# Side chains at the interface of a nanobody and hydroxyisourate hydrolase

The nanobody covers a patch of β-strands and an adjoining loop on its target, hydroxyisourate hydrolase from Hyphomicrobiales. Prolines and other nonpolar residues share this surface with charged and polar side chains.

Target sequence: MTSGGISVHAVDVAEGRPALGLRVTLAAIEESGPRPVAEGVIGPDGTFDHPVVRGTGIGPGIYEAVFHLGAYFTARGQPGPHFLDQVPFRFTLADAAEHYHLPLKFTRFGYAVFRGV

Starting nanobody: EVQLLESGGGLVQPGGSLRLSCAASGFTFREYAMSWVRQAPGKGPEWVSGISAFTGTTYYARSVEGRFTISRDNSKNTLYLQMNSLRAEDTAVYYCAKNKGDFPFSGEEYFDHRGQGTLVTVSS

This is the structural model for those sequences.
């Protein structure tokens, strides 16, 4: 039985669709600097497919997800500069046995990201 | 050709301040994260600080947090490091480093270029 891990679900609210192709990076924020943990893109179902979803490479600590909205908008034909470009979300993962789900909903001019269920 | 030219190093007393600059050329500066890395005599390289591409989110090693401030001016292709409350253990050659991507991951494998360095000596 898999426990723990970090997952993302991303929705482009203005289009009413999953944010297909949105680049997401995840770093562990360590005393000696940021260390890469995961990188990938949001798929057709709005989810990020990576072993970290099931807890691989995840221990207690401070993490930061970055949602690369500017590149997403550029790929969809929107000229820059973008009001939202790179959106960081820093969070503490205190218990590696728990799962940390991060829903993201966004438009060109606003977003919400939080720990969901 | 990527070029990174550091300046601003020198001799300073403990508690003093210095501001380092790094002039960058040969690449689209605003699209890459940049880092400062230092190497004290007889020691391996130590990542000090980094700044992300575009929006410029800043990151610091714990040893310098609260004392050093990284910044960038994308219009001048210049990276800065303001160093305050300097200590003897800050003595090192400071290198400007170009990260491979838009996030300033620490570690030598995440840099593709580095300057020649500028010496900072903190001594009474």
């Amino acid at each position: 039985m898999t426990s723990g891990g970090i997952s993302v679900h991303a929705v482009d609210v203005a289009e009413g669709r999953p944010a297909l192709g949105l680049r997401v990076t995840l770093a562990a924020i360590e005393e000696s600097g940021p260390r890469p943990v995961a990188e990938g893109v949001i798929g057709p179902d709005g989810t990020f497919d990576h072993p970290v979803v099931r807890g691989t490479g995840i221990g207690p600590g401070i993490y930061e997800a970055v949602f690369h909205l500017g590149a997403y908008f550029t790929a969809r034909g929107q000229p820059g500069p973008h009001f939202l470009d790179q959106v960081p979300f820093r969070f503490t993962l205190a218990d590696a046995a728990e799962h940390y789900h991060l829903p993201l909903k966004f438009t060109r001019f606003g977003y919400a990201v939080f720990r969901g269920v | 050709e990527v070029q990174l030219l550091e300046s601003g190093g020198g001799l300073v007393q403990p508690g003093g301040s210095l501001r380092l600059s790094c002039a960058a050329s040969g690449f689209t500066f605003r699209e890459y994260a940049m880092s400062w890395v230092r190497q004290a005599p007889g020691k391996g390289p130590e990542w000090v600080s980094g700044i992300s591409a575009f929006t410029g989110t800043t990151y610091y090693a714990r040893s310098v947090e609260g004392r050093f401030t990284i910044s960038r001016d994308n219009s001048k292709n210049t990276l800065y490091l303001q160093m305050n409350s300097l200590r003897a253990e800050d003595t090192a050659v400071y290198y400007c480093a170009k990260n491979k991507g838009d996030f300033p991951f620490s570690g030598e494998e995440y840099f593709d270029h580095r300057g020649q360095g500028t010496l900072v000596t903190v001594s009474s």

Residues are numbered sequentially along each chain, without an antibody numbering scheme. The binder's framework meets the target loop: Trp47 rests against target Ser32, Gly33 and Pro34, while Arg62 forms a salt bridge and a backbone hydrogen bond with target Glu31. The binding loops CDR2 and CDR3 cover the neighbouring strands.

All structures here are computed, and each effect on binding is a judgement drawn from the modelled interface rather than a measurement. Each mutant carries one edit to the binder and is compared with the parent, the best design up to that point.

## 1. Ser106→Ile

In CDR3, Ser106 lies against target Gly33 and hydrogen-bonds to the backbone of target Pro34 through both its own backbone and its hydroxyl. Isoleucine is predicted to diminish binding sharply. The mutant cannot be placed reliably on the target, perhaps because a bulky, branched side chain does not fit so near the target's backbone.

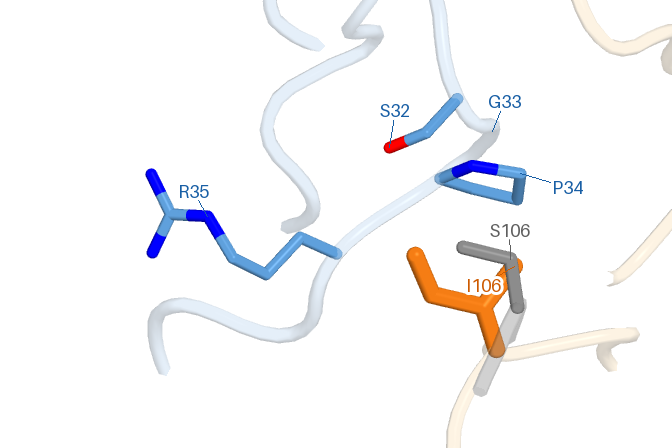
Ser106→Ile, with the old side chain in gray, the new one in orange, and target Ser32, Gly33, Pro34 and Arg35 in blue. Throughout, dashed lines are the polar contacts of just the one model drawn; the description keeps to bonds found in a majority of the models.

## 2. Phe105→Arg

Phe105, also in CDR3, spreads across target Pro34, Arg35 and Pro36. With arginine, predicted binding is greatly diminished, and the binder's placement becomes uncertain. The edit probably sacrifices a flat surface suited to proline rings while bringing positive charge near target Arg35.

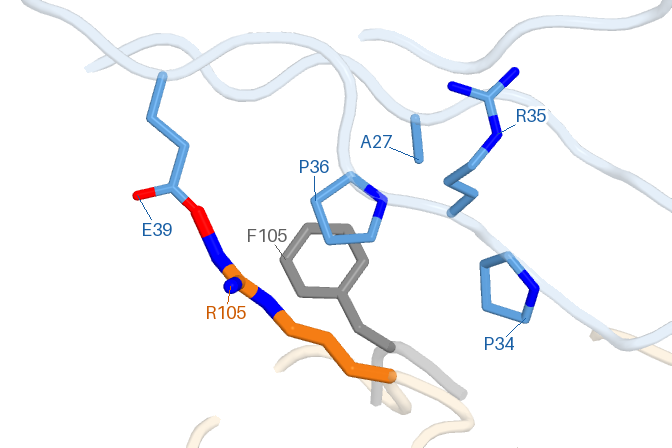
Phe105→Arg beside target Ala27, Pro34, Arg35, Pro36 and Glu39.

## 3. Asp102→Asn

Asp102 in CDR3 makes a salt bridge with target Arg23 and a hydrogen bond with target Gln86. The amide is predicted to diminish binding severely, and no dependable complex emerges. Asparagine is nearly the same shape as aspartate, so the lost charge is the likeliest cause.

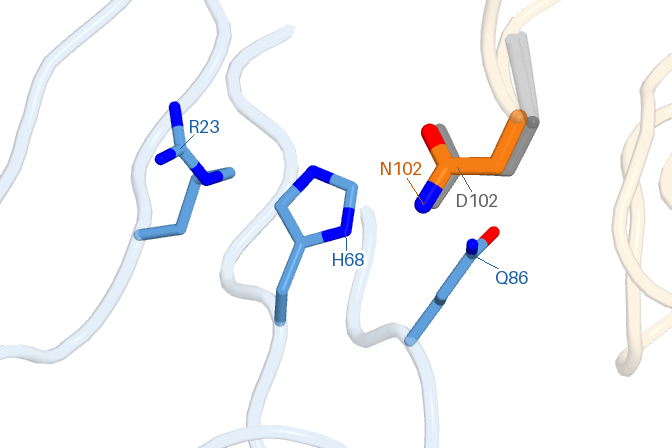
Asp102→Asn with target Arg23, His68 and Gln86.

## 4. Asp102→Trp

A large aromatic ring now replaces the aspartate that links to target Arg23 and Gln86. This is predicted to diminish binding by a wide margin. The model is too uncertain to show new contacts, but added surface apparently cannot substitute for the charge pair.

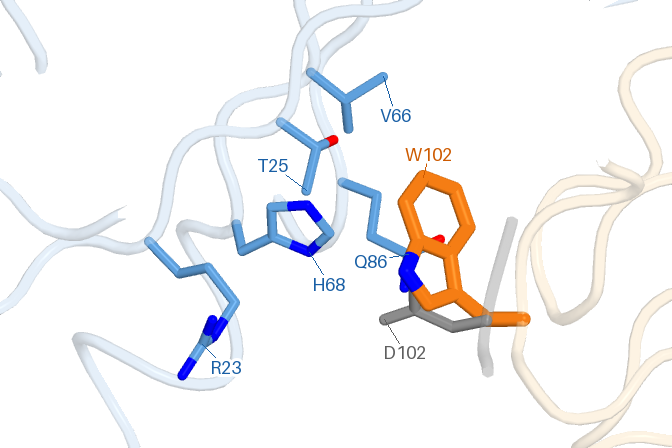
Asp102→Trp among target Arg23, Thr25, Val66, His68 and Gln86.

## 5. Ser106→Val

Valine takes the place of the serine next to target Gly33 and Pro34. It is predicted to diminish binding, though less than isoleucine does. Val106 touches both residues and keeps the backbone-to-backbone hydrogen bond, but the hydroxyl's bond is gone and binder Phe105 loses contact with target Pro34. The branched side chain may be crowding its neighbour.

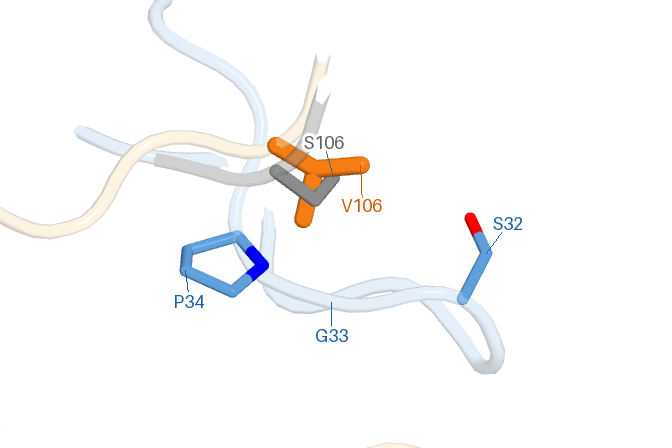
Ser106→Val next to target Ser32, Gly33 and Pro34.

## 6. Asp102→Gly

This edit removes the side chain that reaches target Arg23 and Gln86. Predicted binding is much diminished, with no trustworthy arrangement of the two proteins. Glycine cannot form the salt bridge and may also loosen CDR3.

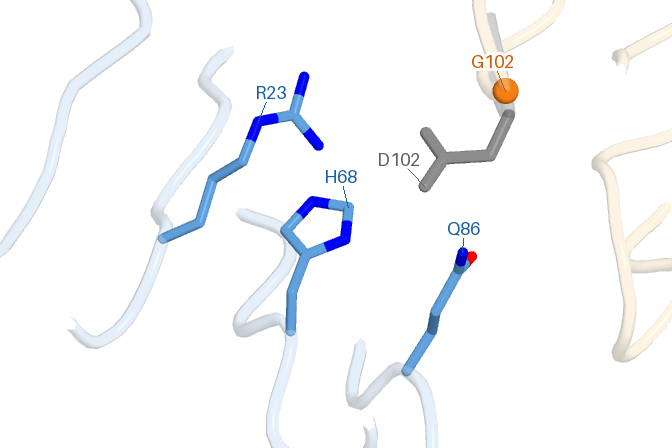
Asp102→Gly near target Arg23, His68 and Gln86.

## 7. Ser106→Ala

Alanine removes only the hydroxyl through which Ser106, seated on target Gly33, bonds to target Pro34. The edit is predicted to boost binding, and this mutant becomes the parent. Ala106 retains the Gly33 contact and the backbone-to-backbone bond. The hydroxyl thus seems dispensable, and the decline from alanine through valine to isoleucine suggests that space is the constraint.

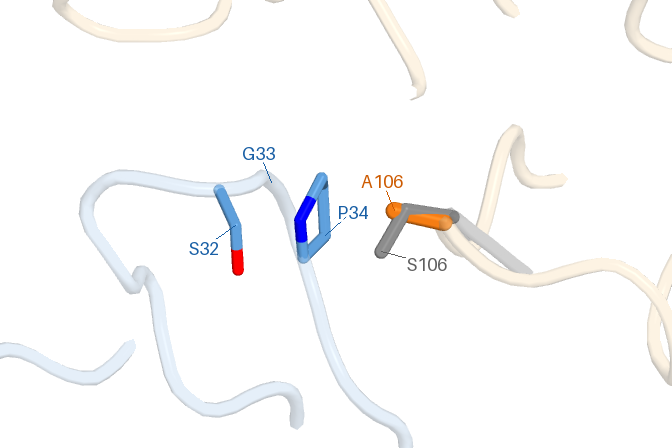
Ser106→Ala alongside target Ser32, Gly33 and Pro34.

## 8. Pro104→Phe

In the parent, which now carries Ala106, CDR3 residue Pro104 only grazes target Pro34. Phenylalanine is predicted to diminish binding steeply and leaves the binder's position unresolved. Proline restricts the backbone, so its job may be to hold the flanking Phe103 and Phe105 in place.

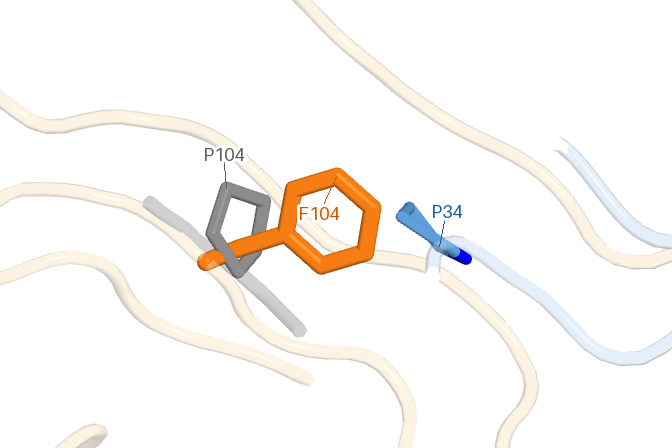
Pro104→Phe, overlaid on the parent's pose, with target Pro34.

## 9. Pro104→Gln

Flexible, polar glutamine replaces the same proline at the edge of target Pro34. It too is predicted to diminish binding greatly, with no reliable placement. That two such different residues fare alike supports a role for proline in shaping the loop.

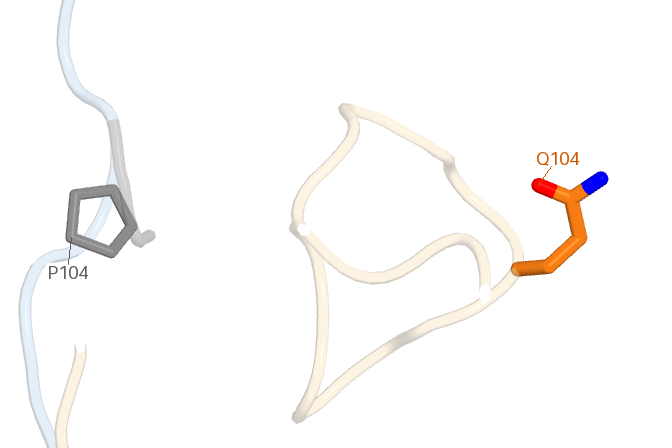
Pro104→Gln, overlaid on the parent's pose.

## 10. Tyr110→Ile

Tyr110 in CDR3 leans on target Pro36. The prediction for isoleucine is strongly diminished binding. Ile110 makes no lasting target contact, and the interface shifts: binder Phe105 trades target Pro34 for Ala27, binder Ala106 gains packing against target Pro34, and binder Ser52 hydrogen-bonds to target Gln86. These gains apparently do not make up for the ring that covered Pro36.

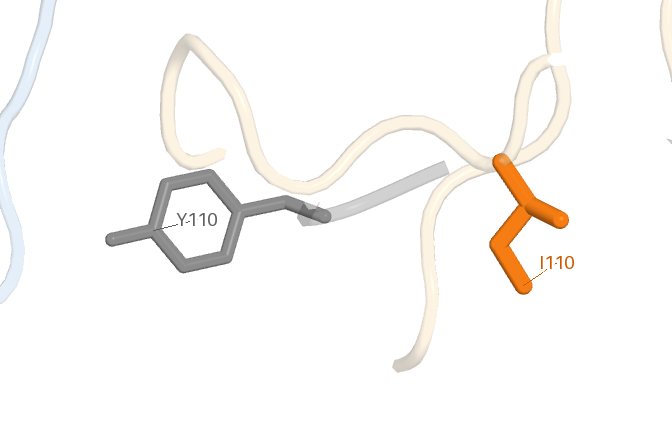
Tyr110→Ile, with the parent overlaid on the mutant's pose.

## 11. Tyr59→Met

From CDR2, Tyr59 presses against target Pro34 and Glu64 and hydrogen-bonds to the latter. Methionine is predicted to diminish binding heavily, and the modelled complex is unreliable. A flexible nonpolar chain probably replaces neither the rigid ring nor its hydroxyl.

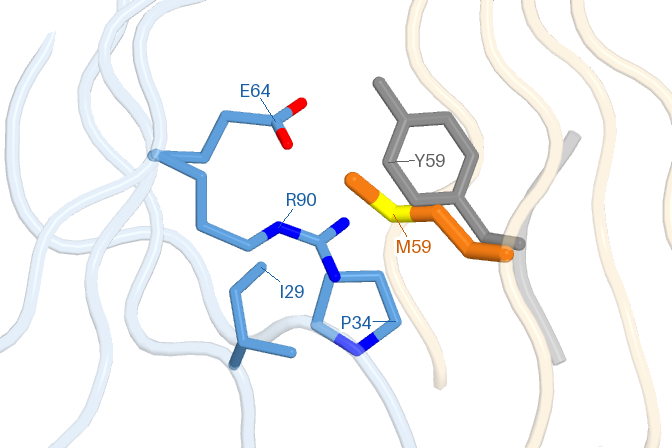
Tyr59→Met amid target Ile29, Pro34, Glu64 and Arg90.

## 12. Phe54→Gly

Phe54 in CDR2 just brushes target Asp85 and Gln86. Removing its side chain is predicted to boost binding, so Gly54 joins Ala106 in the parent. Glycine makes no consistent target contact, and the contacts do not explain the gain. It may relieve an awkward fit or let CDR2 turn more easily.

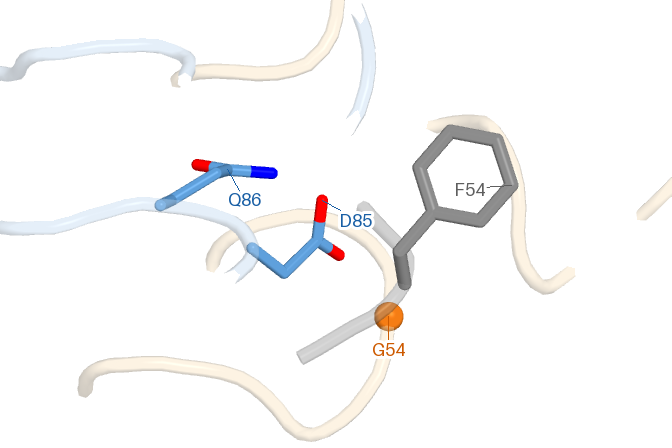
Phe54→Gly near target Asp85 and Gln86.

## 13. Asp102→Thr

In the current parent, Asp102 keeps its salt bridge with target Arg23 but no longer bonds to target Gln86. Threonine is predicted to diminish binding. It makes only glancing contact with target Arg23, His68 and Gln86, which suggests that a neutral hydroxyl is a poor stand-in for the carboxylate.

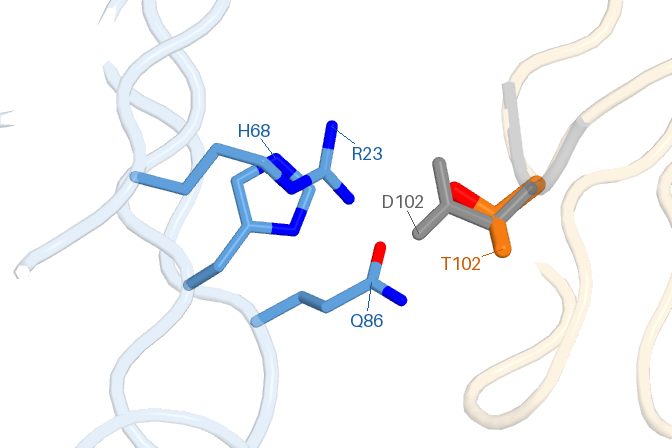
Asp102→Thr with target Arg23, His68 and Gln86.

## 14. Asp102→Asn

Asparagine again replaces the partner of target Arg23, this time in a binder with Gly54 and Ala106. Predicted binding is diminished, though less drastically than in mutant 3. Asn102 settles against target Gln86 and forms no salt bridge. The charge seems to matter in both backgrounds, even though the cost of losing it differs.

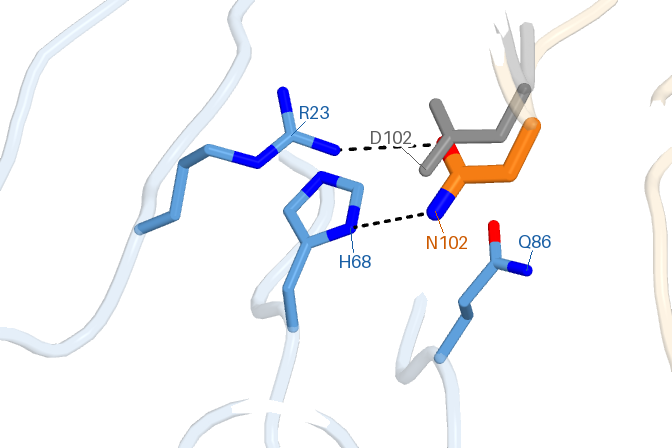
Asp102→Asn beside target Arg23, His68 and Gln86.

## 15. Tyr59→Lys

Lysine puts a positive charge where Tyr59 contacts target Pro34 and Glu64. The edit is predicted to diminish binding sharply. Lys59 does form a salt bridge with Glu64, but it gives up the ring's packing and sits near the positive target Arg90. Lost packing, as with methionine, probably combines with repulsion to outweigh the new pair.

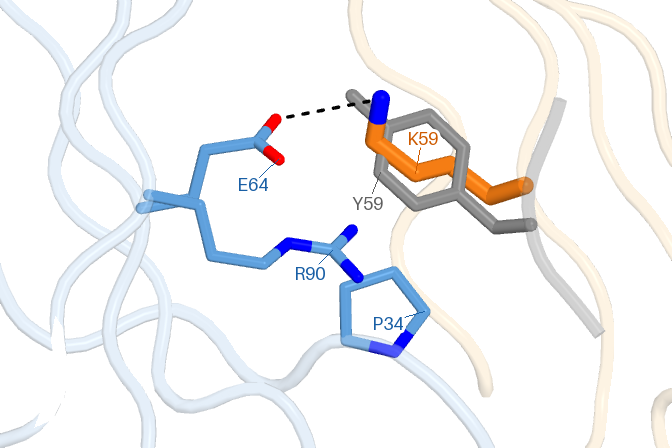
Tyr59→Lys with target Pro34, Glu64 and Arg90.

## 16. Phe103→Tyr

Phe103 in CDR3 sits on a nonpolar patch formed by target Ala27, Pro34 and Val66. Adding a hydroxyl is predicted to boost binding, and the edit is kept. Tyr103 preserves those contacts and adds a hydrogen bond to target Glu64. The likely advantage is that it reaches a polar partner without giving up any packing.

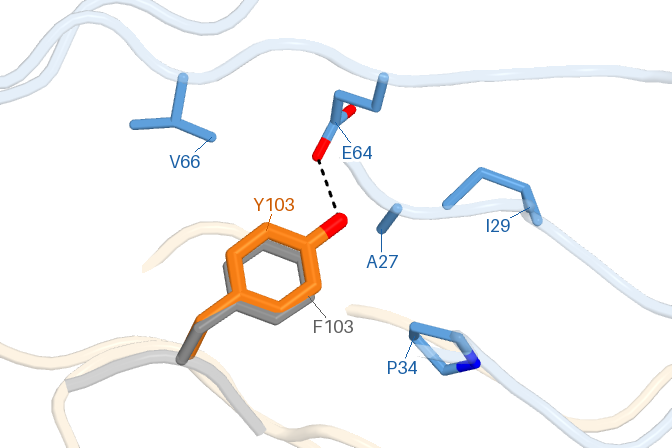
Phe103→Tyr among target Ala27, Ile29, Pro34, Glu64 and Val66.

## What this target wants from a binder

Mutant 16 is the best design overall. Together, its edits Phe54→Gly, Phe103→Tyr and Ser106→Ala are predicted to boost binding greatly over the starting nanobody, and its interface is modelled with confidence.

Final nanobody: EVQLLESGGGLVQPGGSLRLSCAASGFTFREYAMSWVRQAPGKGPEWVSGISAGTGTTYYARSVEGRFTISRDNSKNTLYLQMNSLRAEDTAVYYCAKNKGDYPFAGEEYFDHRGQGTLVTVSS

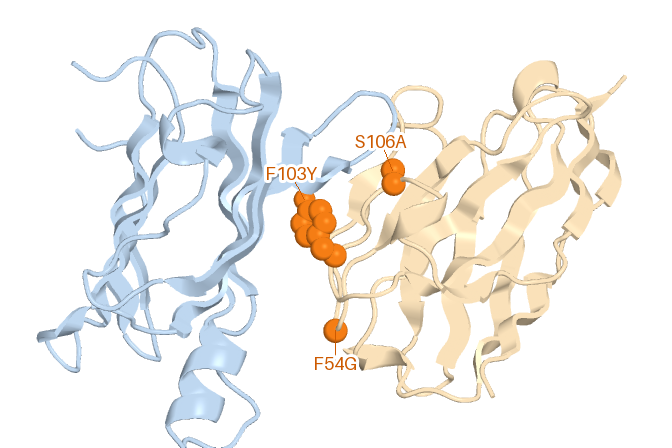
The whole final complex, with the target in pale blue, the binder in pale orange and the side chains that differ from the start as orange spheres.

The predictions favor aromatic rings around the target's two exposed prolines. Binder Tyr59, Tyr103 and Phe105 gather at target Pro34, while Phe105 and Tyr110 cover target Pro36. The hydroxyls of Tyr59 and Tyr103 both engage target Glu64, and binder Asp102 supplies a negative charge opposite target Arg23. Framework Trp47 and Arg62 keep their contacts with the target loop, although no mutant tests them.

Around these contacts, the predictions favor a small alanine at binder position 106, where the two backbones meet, proline at 104, and glycine over phenylalanine at 54. They argue against branched bulk at 106, neutral residues at 102, and exchanging the rings at 59, 105 or 110 for the nonaromatic side chains tried here, even when a new salt bridge results.